The target is the response regulatory domain of TtrR, the tetrathionate response regulatory protein of Salmonella typhimurium. Its site is a largely nonpolar surface formed by two helices and their adjoining loops.

Target sequence: TIHLLDDDTAVTNACAFLLESLGYDVKCWTQGADFLAQASLYQAGVVLLDMRMPVLDGQGVHDALRQCGSTLAVVFLTGHGDVPMAVEQMKRGAVDFLQKPVSVKPLQAALERAL

The starting design is a helical minibinder of 89 residues: SAEERRIVIKIAERLFDINPAVSEIKARGPKNVSEEEIQEVLNKIEELREDYRKYAKRFVDKGVGKNPQAMYNALDILRERLLEVRRAR

The predicted pose of the binder on its target:
């Protein structure tokens, strides 16, 4: 299962369209707290995690996943100017990061590596 | 099928290009965006809608696309975001 966390519905719609068309099982979340409370955190899967979100941002979600020992692989989605923070998250156990605007081939490659 | 997968990937790439173009126009706001810039992206949205419509039945028949209405909904959201900026100019 691929979990897609981003508060921008246009982004989640585009990514979900592609991933579902390629046969992935996708669940979308617009709030990190809802994801942490409701998702299956101890099953195999990938989290595509937007760096910037209101209330609980990507770093906060990643920290929470680390603290509870989640087995989900984390791939960050970064905007302009967020690369230093993405590199820091790689040092903290994230599997990869992708710069927005997200490109299809890098996305597929990152998911193949994370799964 | 491989052909349908290649086509859907190209369609997704066009949608991925349209998303940031709309976001950038919205972020600059109505005072800093020309009518020509807005219309150019609106044209790309409608071209993608028409191209997708030509293939949508094939995607469903071949099991590549599961929900063609999701594409139309995504394009409608993007279109409305641009129209909102244009109305506010």
């Amino acid at each position: 299962t691929i979990h897609l966390l981003d508060d921008d519905t246009a982004v989640t719609n585009a990514c979900a369209f592609l991933l579902e068309s390629l046969g992935y099982d996708v669940k979308c979340w617009t709030q990190g707290a809802d994801f942490l409370a409701q998702a299956s955190l101890y099953q195999a899967g990938v989290v595509l995690l937007d760096m910037r979100m209101p209330v609980l941002d990507g770093q906060g979600v990643h920290d929470a996943l680390r603290q509870c020992g989640s087995t989900l692989a984390v791939v960050f989605l970064t905007g302009h100017g967020d690369v230093p923070m993405a590199v820091e998250q790689m040092k903290r156990g994230a599997v990869d990061f992708l710069q927005k605007p997200v490109s299809v081939k890098p996305l597929q490659a990152a998911l193949e590596r994370a799964l | 099928s491989a052909e349908e997968r290649r086509i859907v990937i190209k369609i997704a790439e066009r949608l991925f290009d349209i998303n940031p173009a709309v976001s950038e126009i919205k972020a600059r706001g109505p005072k800093n965006v020309s009518e020509e810039e807005i219309q150019e992206v609106l044209n790309k949205i409608e071209e993608l809608r028409e191209d997708y419509r030509k293939y949508a039945k094939r995607f469903v028949d071949k099991g590549v696309g599961k929900n063609p209405q999701a594409m139309y909904n995504a394009l409608d959201i993007l279109r409305e975001r641009l129209l909102e900026v244009r109305r506010a100019r």

All structures and binding effects described here are computed, and none has been measured. Each mutant of the binder is compared with the parent sequence, meaning the best design up to that point.

The mutation p.Ile9His alters a residue of binder helix 1 that rests against target Leu22. The mutant is predicted to bind worse and is set aside. It cannot be placed reliably on the target, so its contacts are unknown, although a polar imidazole is plausibly a poorer partner for leucine.

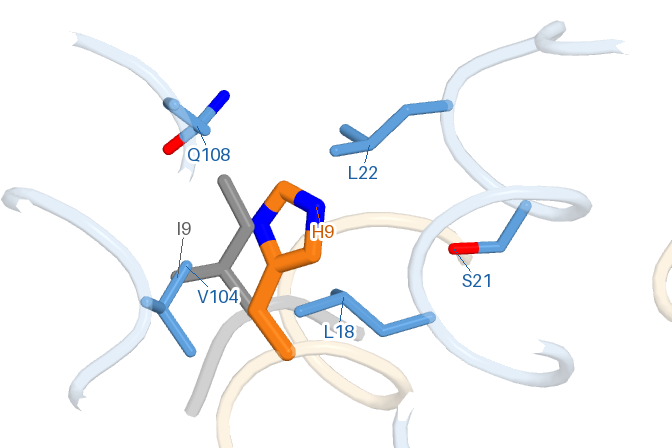
The p.Ile9His site, with the old side chain gray, the new one orange, and target residues including Leu22 and Val104 blue. Here and below, any dashes link polar atoms that lie close in one sampled model; the text goes by what most predictions agree on, which may be fewer bonds.

In a binder loop, p.Gly65Leu replaces a glycine that only grazes target Ser21. The mutation is predicted to be tolerated, and the parent sequence stays as it is. Leucine reaches target Phe17, but this contact may be offset by the loss of glycine's backbone freedom.

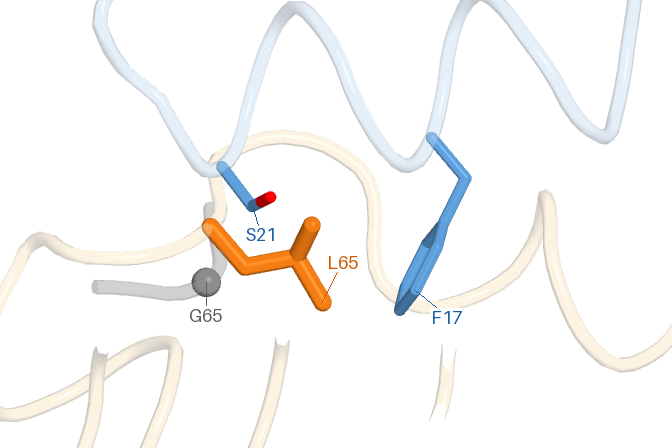
The p.Gly65Leu site beside target Phe17 and Ser21.

The helix 1 mutation p.Asn19Ser changes a residue lying against target Ala10. Predicted affinity is much higher, and this mutant becomes the parent sequence. Serine only brushes target Asp8 and Val11, while binder Glu13 gains a hydrogen bond to the backbone of target Val104, and the backbone of binder Gly65 gains one to target Ser21. The benefit may come from removing a polar amide that is costly to bury on a nonpolar patch.

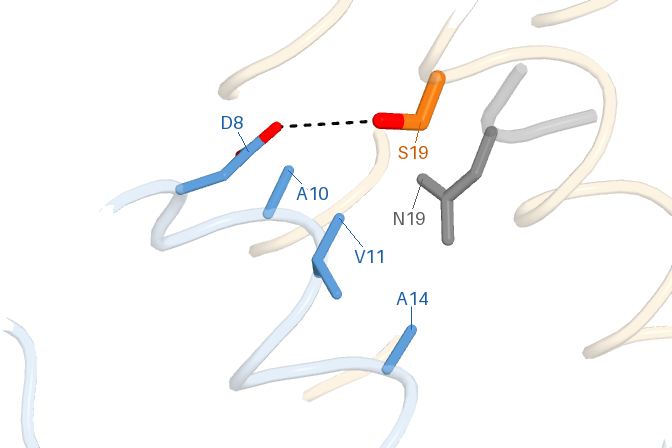
The p.Asn19Ser site with target Asp8, Ala10, Val11 and Ala14.

In binder helix 2, p.Phe59Leu replaces a ring that contacts target Phe17 in the current parent sequence. The mutation is predicted to be highly damaging and is dropped. Leucine keeps no consistent contact with the target, and both recently gained hydrogen bonds disappear. It probably lacks the reach needed to help enclose the target's ring.

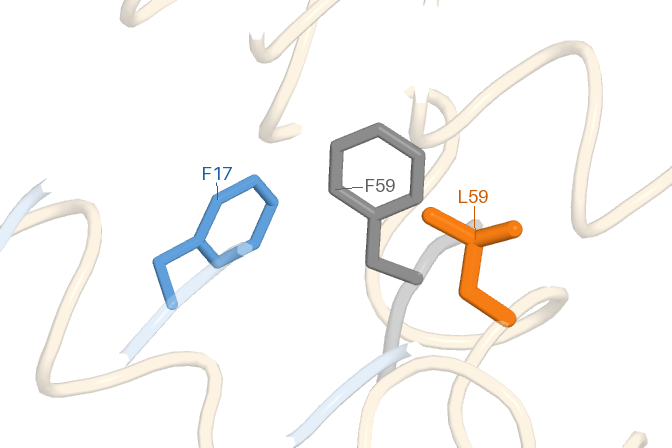
The p.Phe59Leu site and target Phe17.

The mutation p.Ala70Tyr enlarges a helix 3 residue that touches target Asn13. This mutant is predicted to bind better and is carried forward. Tyrosine spreads across target Asn13, Ala16, Phe17 and Glu20, and binder Ile11 and Ala12 also meet target Phe17. The broad ring seems to cover surface that alanine leaves open.

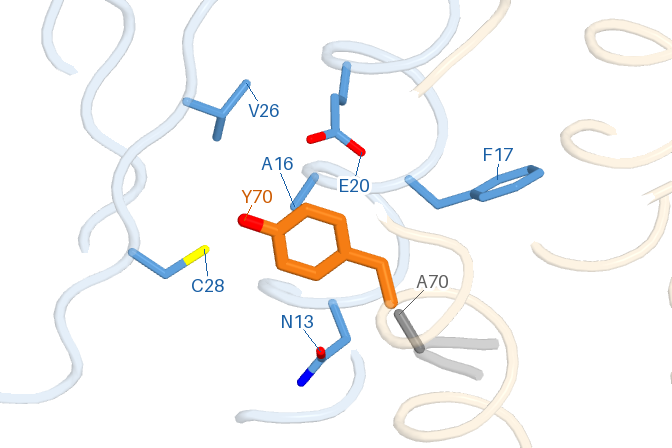
The p.Ala70Tyr site with target Asn13, Ala16, Phe17 and Glu20.

The double mutant p.Ser19Met + p.Pro20Ala alters neighbours in helix 1, where the serine now has no stable target contact and the proline meets target Pro101. Predicted affinity is higher, and both mutations enter the parent sequence. Methionine lies over target Ala10, Val11 and Ala14, while alanine retains the contact with target Pro101. A flexible hydrophobic chain may suit this patch, and alanine may regularize the helix, but their contributions cannot be separated.

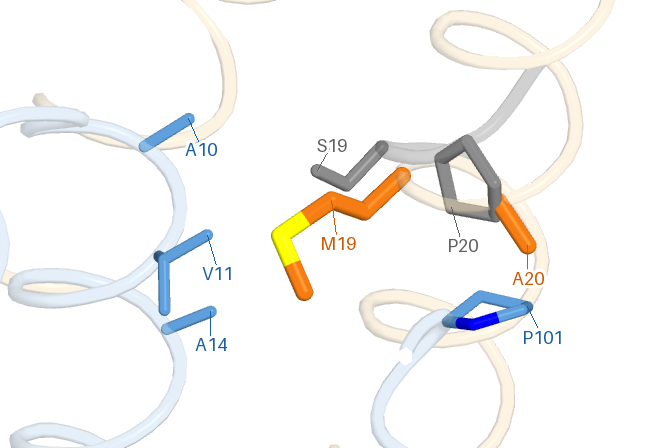
The p.Ser19Met + p.Pro20Ala sites with target Ala10, Val11, Ala14 and Pro101.

Another pair is p.Phe16Val + p.Gln69Thr. Binder Phe16, in helix 1, sits among target Ala14, Cys15, Leu18, Val102, Ser103, Val104 and Leu107, whereas binder Gln69, in helix 3, skims target Asn13. The pair is predicted to be damaging and is not kept. Valine reaches only target Ser103, and threonine still skims target Asn13. An emptied hydrophobic pocket is the likely cause, although neither mutation is examined alone.

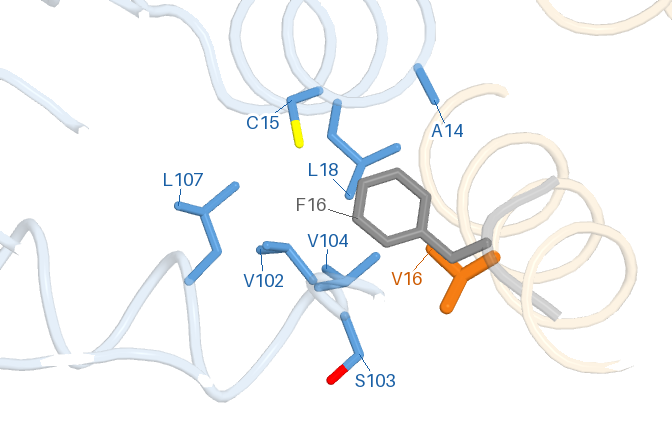
The p.Phe16Val site with target residues including Cys15, Leu18, Val104 and Leu107.

Back in the loop, p.Gly65Ile replaces a glycine now in marginal contact with target Glu20 and Ser21. Predicted affinity is lower, so glycine stays. Isoleucine meets target Phe17 and binder Lys66 forms a salt bridge with target Asp25, but binder Arg5, Phe16 and Met19 lose their packing against target Leu22, Leu107 and Ala10, respectively. In this parent sequence, added bulk may nudge the binder out of position.

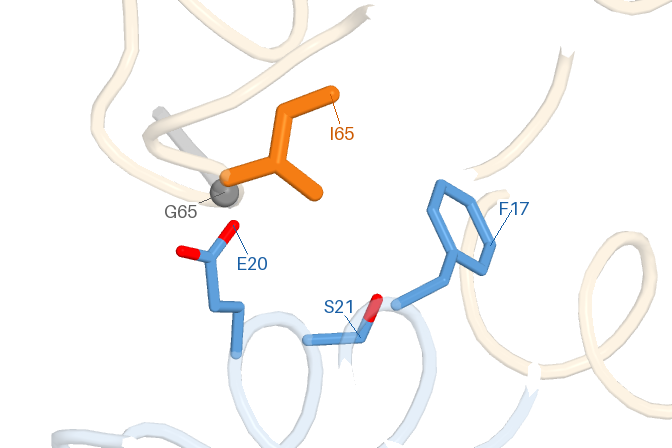
The p.Gly65Ile site beside target Phe17, Glu20 and Ser21.

With p.Leu15Phe, a ring replaces the helix 1 leucine that rests on target Ala14. The mutant is predicted to bind much worse and is discarded. Phenylalanine keeps that contact, but binder Ala12 parts from target Phe17, and binder Phe16 from target Ser103 and Leu107. The ring appears too bulky to let its neighbours settle.

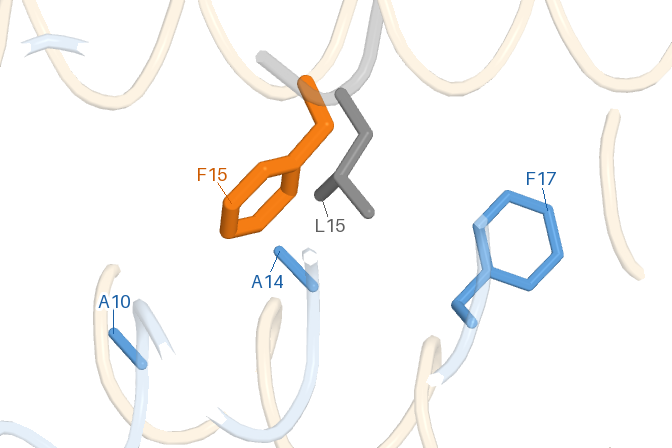
The p.Leu15Phe site with target Ala10, Ala14 and Phe17.

The mutation p.Leu15Ala shortens the same leucine opposite target Ala14. It is predicted to be damaging, and leucine is retained. Alanine makes no lasting contact with the target. Together, the two substitutions suggest that this position needs enough length to reach the target helix without crowding it.

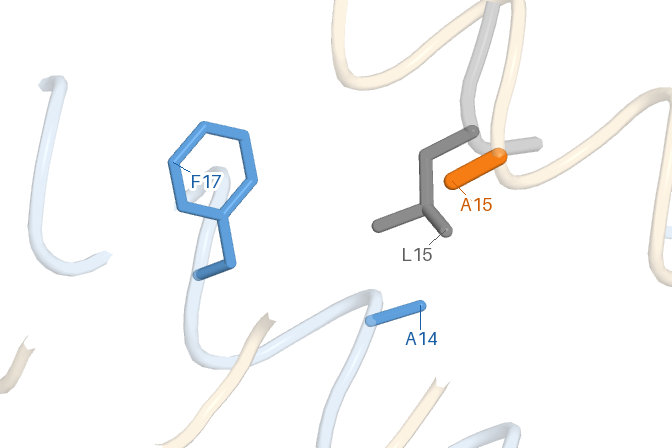
The p.Leu15Ala site with target Ala14 and Phe17.

In helix 3, p.Arg81Lys exchanges an arginine that forms a salt bridge with target Asp8. Predicted affinity is essentially unchanged, and the parent sequence stands. Lysine forms the same bridge, so the two cations appear interchangeable here.

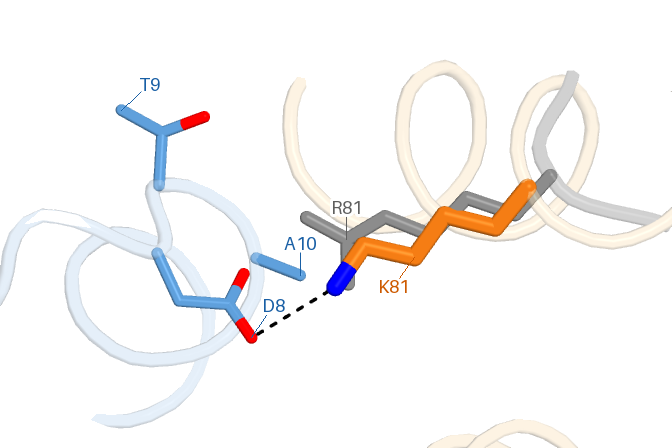
The p.Arg81Lys site with target Asp8, Thr9 and Ala10.

The mutation p.Arg81Tyr removes the positive charge paired with target Asp8. It is predicted to be tolerated, without being adopted. Tyrosine forms a hydrogen bond to target Asp8 and lies against both it and target Ala10, which may compensate for the missing salt bridge.

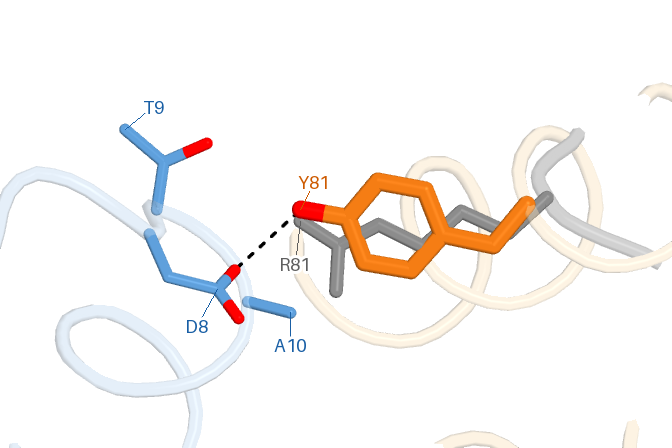
The p.Arg81Tyr site with target Asp8, Thr9 and Ala10.

Near the start of helix 1, p.Arg5Tyr replaces an arginine that leans on target Leu22 and donates a hydrogen bond to its backbone. The mutant is predicted to bind about as well as the parent sequence, which is kept. Tyrosine preserves the packing without the hydrogen bond, suggesting that this peripheral bond contributes little.

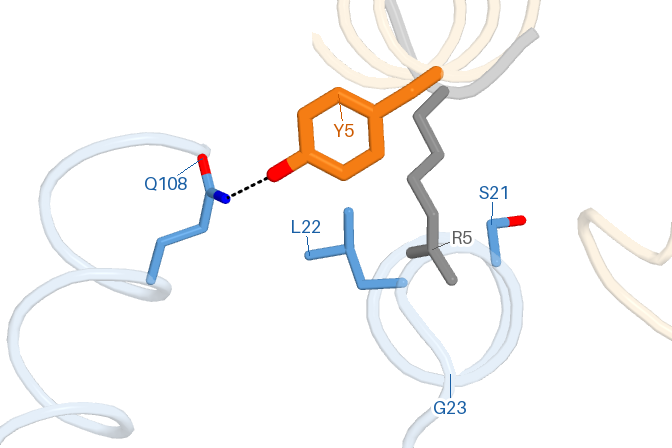
The p.Arg5Tyr site with target Ser21, Leu22, Gly23 and Gln108.

The mutation p.Gly65Leu recurs in the current parent sequence, where the loop glycine lightly touches target Glu20 and Ser21. This time it is predicted to be damaging, and it is set aside. Leucine contacts target Phe17 and Ser21, but binder Arg5, Phe16 and Met19 lose the same packing as with isoleucine. Since leucine was tolerated earlier, binder Tyr70 may now limit the room around target Phe17, although the changes at binder positions 19 and 20 could also matter.

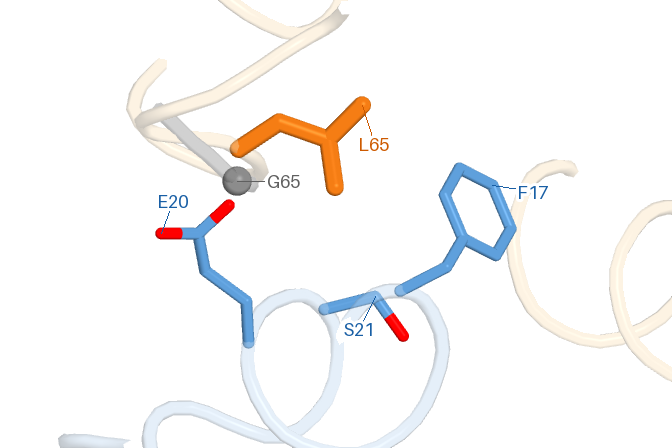
The p.Gly65Leu site beside target Phe17, Glu20 and Ser21.

The mutant p.Arg5Lys + p.Met71Ile changes both the arginine on target Leu22 and a helix 3 methionine on target Phe17. Predicted affinity stays about level, and neither mutation is carried forward. Lysine makes only glancing contact with target Leu22, while isoleucine remains against target Phe17. This fits an undemanding binder position 5 and a position 71 that accepts another hydrophobic residue, though opposing effects cannot be excluded.

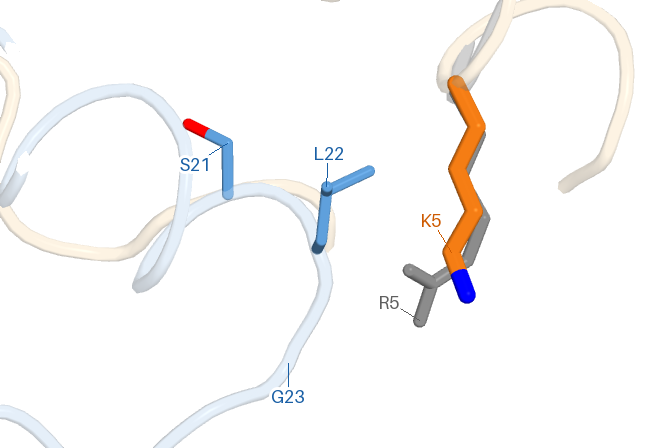
The p.Arg5Lys site with target Ser21, Leu22 and Gly23.

In helix 3, p.Leu78Arg substitutes a charged residue for a leucine lying on target Ala10. Predicted affinity is much lower, and the parent sequence is retained. Arginine still touches target Ala10 and adds a salt bridge to target Asp8, so the contacts alone do not explain the result. Partly burying a charge may cost more than the bridge returns.

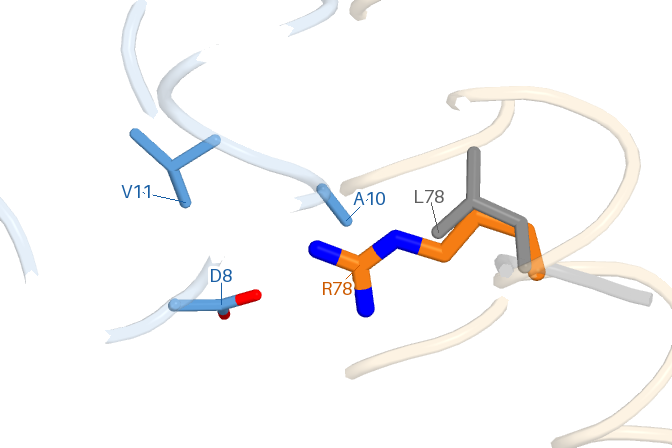
The p.Leu78Arg site with target Asp8, Ala10 and Val11.

The best design overall differs from the start by p.Asn19Met + p.Pro20Ala + p.Ala70Tyr. It is predicted to bind much better than the starting design, and its interface is modelled with confidence.

Final sequence: SAEERRIVIKIAERLFDIMAAVSEIKARGPKNVSEEEIQEVLNKIEELREDYRKYAKRFVDKGVGKNPQYMYNALDILRERLLEVRRAR

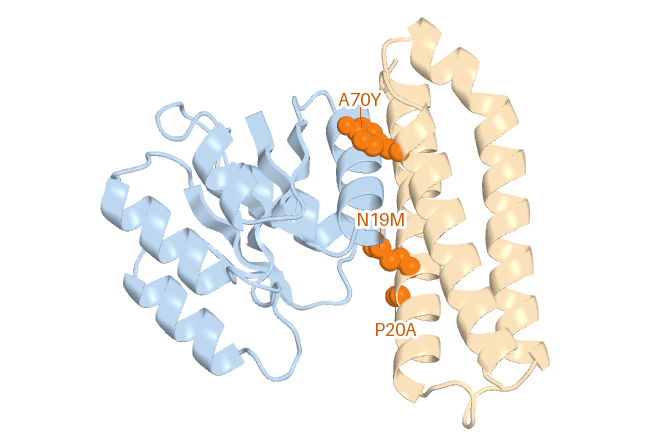
The whole final complex, with the target pale blue, the binder pale orange and side chains that differ from the start as orange spheres.

The predictions favor a binder that covers this target with closely fitted nonpolar side chains. On binder helix 1, that means a large aromatic residue at position 16 for the pocket between the target helices, a medium-sized leucine at 15, and isoleucine at 9 against target Leu22. Methionine at binder position 19, together with alanine at 20, suits the region around target Ala10 and Pro101. Target Phe17 is best surrounded by aromatic residues at binder positions 59 and 70 and a hydrophobic one at 71, with glycine left at 65. Binder position 78 favors leucine, whereas 5 is permissive and 81 accepts either a cation or a tyrosine as a partner for target Asp8.

In the binder, the predictions disfavor histidine at 9, asparagine at 19, arginine at 78, a larger or smaller residue at 15, and shrinking the ring at 59 or, probably, at 16. They also disfavor bulk at 65 once the surrounding interface is filled, where a new contact comes at the expense of existing packing.